Scientist: What surface does this minibinder cover on Trypanosoma 5-formyltetrahydrofolate cyclo-ligase?

The target sequence is: MRDLSDVKACLRKKHLHQLRALAKSDPAFMQSESAKLCSILYERVQALRKLRPAKSLLLLCAFLPLYYEVDLQPLFRRLWREMQSVDVPNIKIFVPLVLLPWEGSNFATTTSIPLWQRPWETAAARFSSAMLLVEVFDEEDLRNSFEKRGRYQLTEPKSEVIDELFCTDVGARSEKDYYPRHFIACDDYDVLFPECEKPANLIEQKRLLVGSENPGWMLVLAPGVLFDSIGGRLGKGGGYYDRFLQYSREAAADAVVSWGVGMEMQLMPEGTNLPVCTHDASGGGTRDSPLDAVVTPAGFVRCAQQV

The starting binder, 65 residues long, is: MDLFEYLRKFYDNEDYVYLDSDFRNFEKALFELYNYFYVELGGNHSEEDRKEFEEFVRVFKSEFL

Computed backbone of the complex, before any changes:
Amino acid sequence: MRDLSDVKACLRKKHLHQLRALAKSDPAFMQSESAKLCSILYERVQALRKLRPAKSLLLLCAFLPLYYEVDLQPLFRRLWREMQSVDVPNIKIFVPLVLLPWEGSNFATTTSIPLWQRPWETAAARFSSAMLLVEVFDEEDLRNSFEKRGRYQLTEPKSEVIDELFCTDVGARSEKDYYPRHFIACDDYDVLFPECEKPANLIEQKRLLVGSENPGWMLVLAPGVLFDSIGGRLGKGGGYYDRFLQYSREAAADAVVSWGVGMEMQLMPEGTNLPVCTHDASGGGTRDSPLDAVVTPAGFVRCAQQV
Amino acid sequence: MDLFEYLRKFYDNEDYVYLDSDFRNFEKALFELYNYFYVELGGNHSEEDRKEFEEFVRVFKSEFL
């Protein structure tokens, strides 16, 4: 009998191969389907915003595509244009950044143990790598502050932009053209970066509903390999979105909405469920956090939550 | 085990699909290679090795996100 890790690896292999082959053979189809998807997302985002107070701040946690992922930039451009035409913008768009321990100034300098002596396998993985969600202001910012590199077309902030995320005193900056760039961490900042001073631009999930200083809500548009209709998501094995969703729900439950986003072929047939409901096997790491819906170019599928 | 050879199997085979354990193994391999280049060699490694290391980091970030 295969264990769960082998079953997941087989599913990833089969479906990523198909998705990558489609993206290489028919990039115009990928572009067309991404546009349909973004139109559906725009309507559903605006519908959710109407359920919130008019001045509520939406933290839209999305992604920029690898070459074989759906492209959400048409959605971003539409929202950015809308925000430019209002007096007080109330949508911020964030995209993922994965950091390794030697990246980022504060990331490397804040512990008494040299990086090469830290126990990667024996720690609760609190500093091996982390996901941040980094704000993108508009299309010009995406062009000037981010770089697309490598065979998968990974888009990341430039190194100087990453260093500025960890600044603890934004008011001491002498340059008038600096714009404070906010970010969100995939877990409690003190767990990810123990003994580090909190950066001035960190947005903490625990302050969304409870703290009156930062009222807002979060919509997570999560990528994946496969999704099902009961909130299951098969990711690529790093656990970054699982950790992010679980922590965000624990910290800010009613303020967090999560949608899986992908091509129609990434949604399992009705009645077929993924083998992904699991486990707190790591002792406080990853927990189940079912998605509220899945959105594809074919439509919006509200996930049925089995209790 | 040759860390470059281990990492190249992920880089050279775009259709290679990772087990959950590969996340930590890849992460550990990158840390050990970082330590080799920047601690043991003191940053005295070729530009080709540096570029390859940076690409492995991008592969890691792309494949496990």

Colleague: It covers a hydrophobic stretch including target V98, L100, W102 and Y240, along with basic residues such as K8, R12, R20, K24 and R151. All the structures and binding effects we discuss are computed, not measured.

Scientist: What happens with D to Y at position 20 and F to M at position 31, in the binder's second helix?

Colleague: The pair is predicted to be strongly deleterious. In the parent, the best design so far, D20 forms salt bridges with target K8 and R12, and F31 rests against target W102, L115 and W116. The mutant cannot be placed reliably, and either mutation could be responsible.

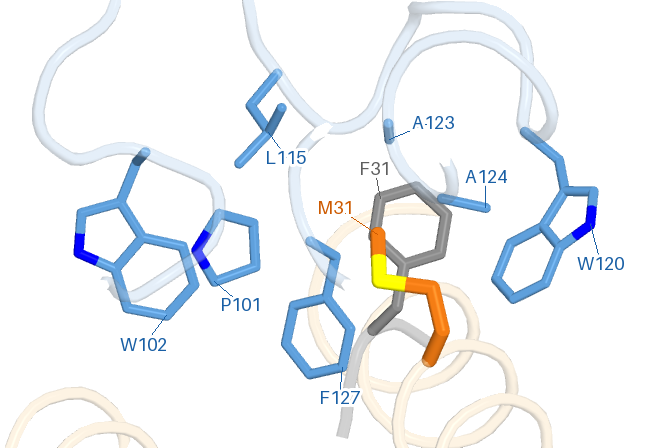
F to M at binder position 31 near target W102, L115 and F127, with the old side chain gray, the new one orange and target residues blue. The close-ups each come from a single predicted structure, whose polar contacts are dashed; a bond that most other predictions lack is treated as absent in the text.

Scientist: And Y to Q at position 11, in the first helix?

Colleague: That is predicted to be neutral, so the parent stays. Glutamine keeps the backbone hydrogen bond to target R151 but loses the ring's packing, which apparently contributes little.

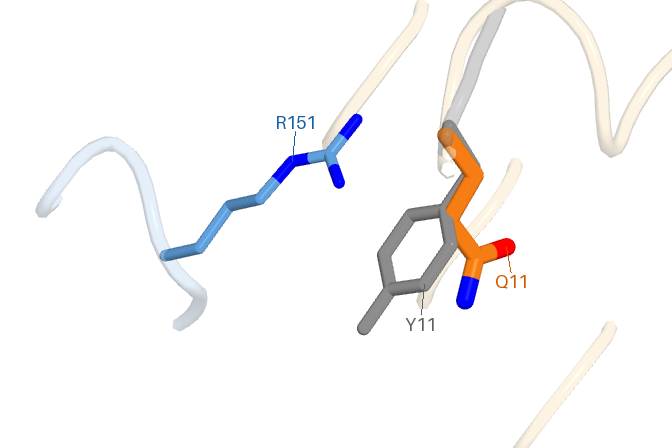
Y to Q at position 11, beside target R151.

Scientist: What about D to E at position 20 with L to K at position 65, the binder's C-terminus?

Colleague: The predicted effect is neutral, and neither is kept. Glutamate preserves the salt bridges to target K8 and R12. Lysine only grazes the hydrophobic pocket around target P96, V98 and Y240 that leucine occupies. The contacts don't explain why that is tolerated.

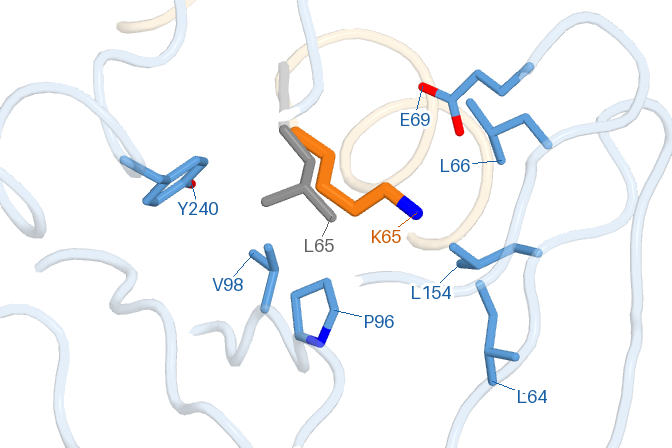
L to K at position 65, among target P96, V98 and Y240.

Scientist: How do L to F at position 30 and F to N at position 53 fare?

Colleague: They give a far poorer predicted binder, with no dependable placement. Binder L30 lightly contacts target L100 and W102, and F53, on the third helix, lies against W102. Crowding at 30 or losing the ring at 53 might disrupt that patch.

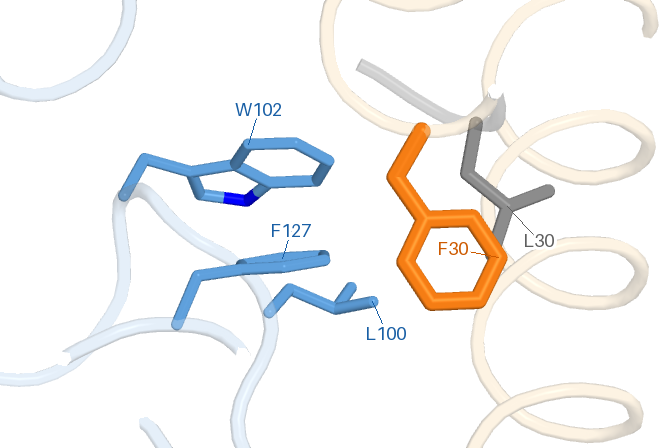
L to F at position 30, near target L100, W102 and F127.

Scientist: And D to F at position 15, in a loop, with L to Y at position 30?

Colleague: These are predicted to be strongly deleterious, leaving the binding mode uncertain. The parent's D15 only skims target K13 and H17. Both designs with a ring at 30 suffer, suggesting limited room, though neither isolates that mutation.

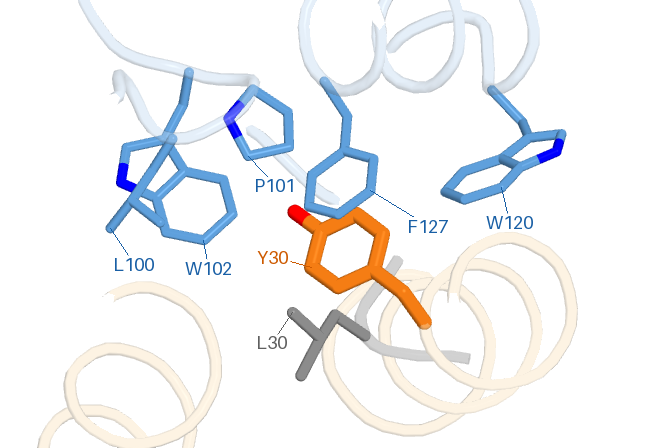
L to Y at position 30, near target L100, W102 and W120.

Scientist: What of Y to F at position 11, V to E at position 59 and F to V at position 60?

Colleague: This is a much poorer predicted binder, without a trustworthy complex. In the parent's third helix, V59 meets target Y152 and F60 meets target L100. Adding charge and shrinking a side chain could both spoil nonpolar packing.

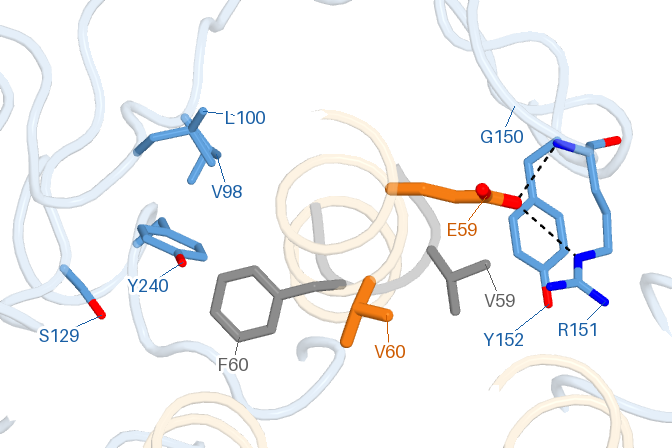
V to E at position 59 and F to V at position 60, near target Y152 and L100.

Scientist: And F to W at position 60 alone?

Colleague: It is predicted to be strongly deleterious, with no reliable pose. The larger indole probably cannot fit where phenylalanine sits against target L100.

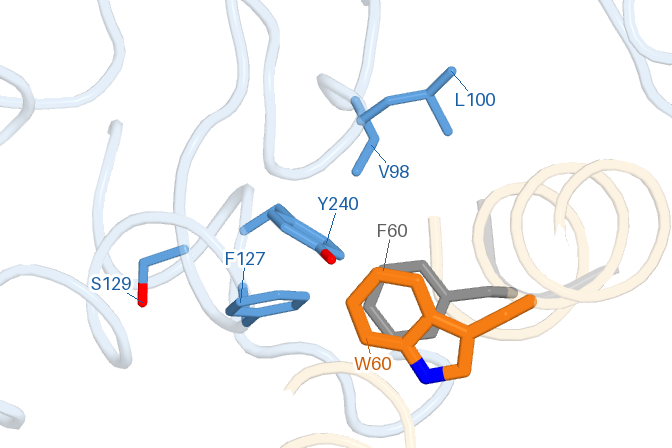
F to W at position 60, among target L100, S129 and Y240.

Scientist: How about L to W at position 65?

Colleague: That is predicted to be neutral, so leucine stays. Tryptophan still contacts target P96, V98, M131 and Y241, trading Y240 packing for a backbone hydrogen bond with K236. This terminal position seems accommodating.

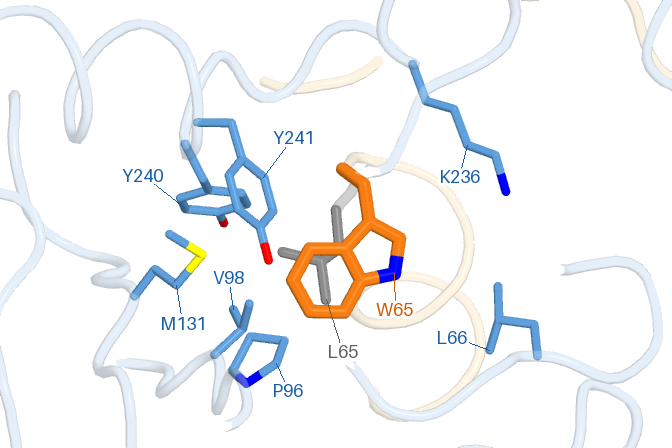
L to W at position 65, among target P96, V98, M131 and Y241.

Scientist: What does D to Y at position 12, in the first helix, do?

Colleague: It is predicted to be beneficial, and this design becomes the parent. Either side chain merely brushes target R151, so the contacts offer no explanation.

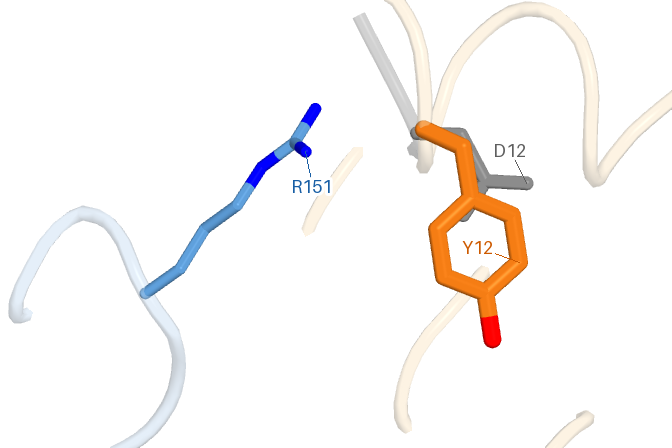
D to Y at position 12, beside target R151.

Scientist: And Y to N at position 18, in the loop, with K to R at position 28, in the second helix?

Colleague: The result is a poorer predicted binder. N18 gains a hydrogen bond to the backbone of target K236, but R28 gives up lysine's packing against target W120. Binder F10, D20 and F31 also lose contacts, which may outweigh the gain.

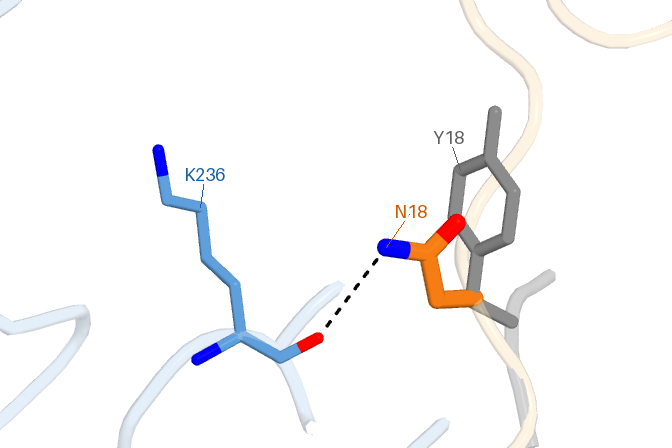
Y to N at position 18, beside target K236.

Scientist: What about E to R at position 14, D to N at position 20 and E to D at position 63?

Colleague: Together they are predicted to be strongly deleterious. In the loop, R14 replaces a salt bridge to target K24 with like charges side by side. Uncharged N20 loses the bridges to target K8 and R12, and the shorter D63 loses target R20. Poorer charge matching is a likely cause.

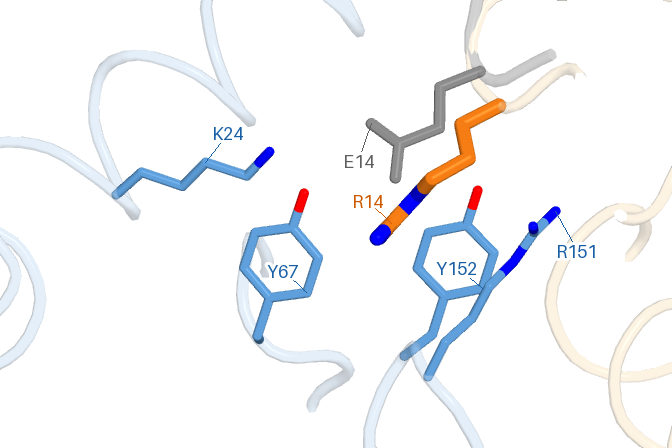
E to R at position 14, near target K24, Y67 and R151.

Scientist: And V to E at position 17, R to T at position 58 and E to A at position 63?

Colleague: This is a better predicted binder and the new parent. E17 keeps valine's packing against target A9 and K13. T58 removes a positive charge beside target R149 while contacting it and L154. A63 surrenders its links to target R20 and Y152, but binder D15 now pairs with R20. Reduced repulsion may help, though no mutation is isolated.

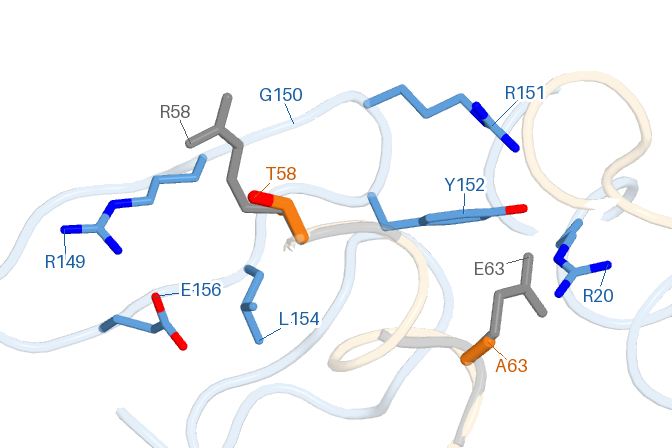
R to T at position 58 and E to A at position 63, near target R20, R149 and L154.

Scientist: How does E to R at position 14 fare with Y to I at position 34?

Colleague: It makes a far poorer predicted binder. I34 still touches target W102. R14, however, faces the positive target K24 and R151 and loses glutamate's hydrogen bond to target Y67, while binder D15 lets go of target H17 and R20. Repulsion plausibly unsettles the loop.

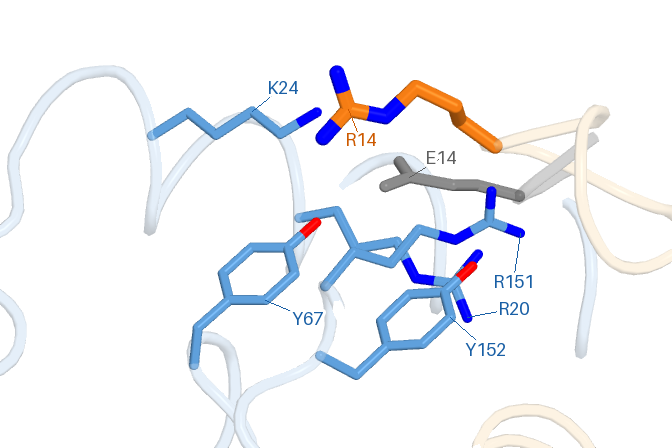
E to R at position 14, among target R20, K24, Y67 and R151.

Scientist: And E to D at position 14 with E to W at position 27?

Colleague: That pair is predicted to be deleterious. D14 bridges to target K24 and R151 but misses Y67 and Y152. On the second helix, W27 exchanges hydrogen bonds with target S129 for contacts with P101, W120 and S128. Either loss might matter.

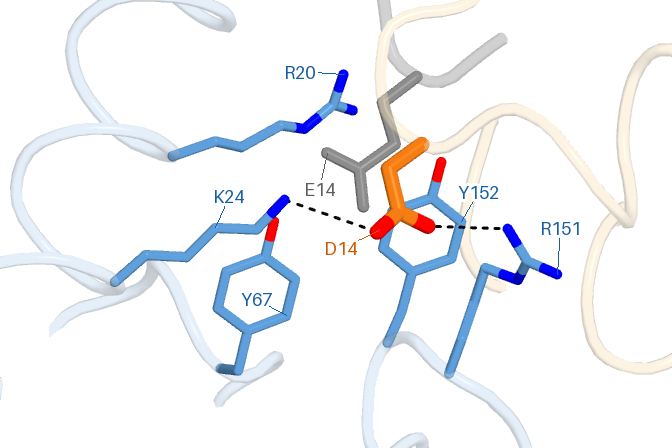
E to D at position 14, near target K24, Y67 and R151.

Scientist: What about S to A at position 62, in the third helix?

Colleague: The mutation is predicted to be neutral and is not kept. Alanine sits against target L66 and Y152 as serine does, so the hydroxyl seems dispensable.

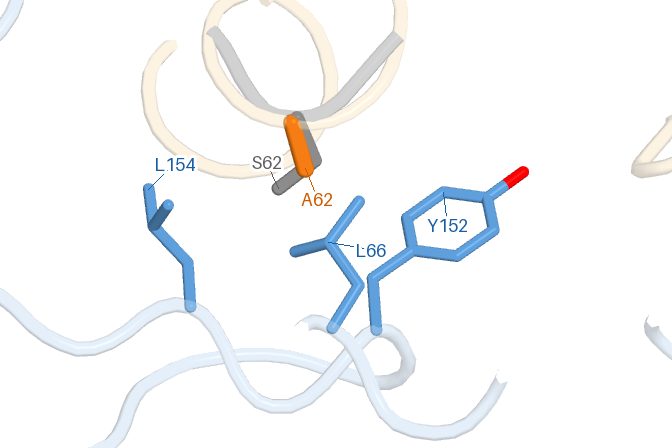
S to A at position 62, near target L66 and Y152.

Scientist: And Y to R at position 11 with Y to D at position 12?

Colleague: These are predicted to be beneficial and are carried forward. Neither changes its contact with target R151. Elsewhere, binder E17 gains a salt bridge to target K13, and F31 and F60 reach target F127 and S129, while binder K28 and F64 lose packing. The local contacts leave the improvement unexplained.

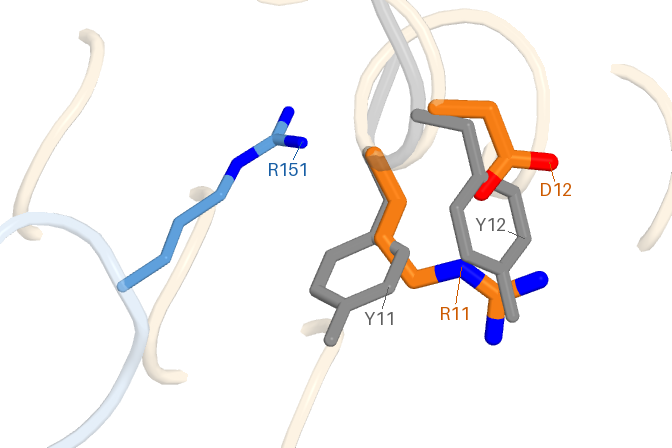
Y to R at position 11 and Y to D at position 12, beside target R151.

Scientist: Which design is best overall?

Colleague: That last one, a far better predicted binder than the start. It carries R11, E17, T58 and A63, with position 12 back to aspartate: MDLFEYLRKFRDNEDYEYLDSDFRNFEKALFELYNYFYVELGGNHSEEDRKEFEEFVTVFKSAFL

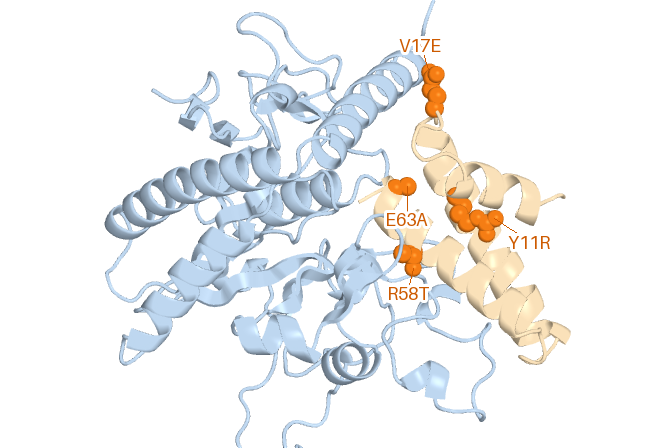
The final complex, with the target pale blue, the binder pale orange and side chains differing from the start as orange spheres.

Scientist: So what does this target want from a binder?

Colleague: The predictions favor acids facing its basic residues: binder E14 at target K24, D15 at R20, E17 at K13, and an acid at position 20 for K8 and R12. They favor hydrophobic binder residues L30, F31, F53 and F60 around target L100 and W102. Binder E27 hydrogen-bonds to target S129, and K61, never varied here, pairs with target E103 and E156. Binder positions 11, 62 and 65 look more forgiving.

The predictions argue against tryptophan at 60. On the less direct evidence of combined mutations, they also disfavor arginine at 14 or 58, an uncharged residue at 20 and aromatic rings at 30.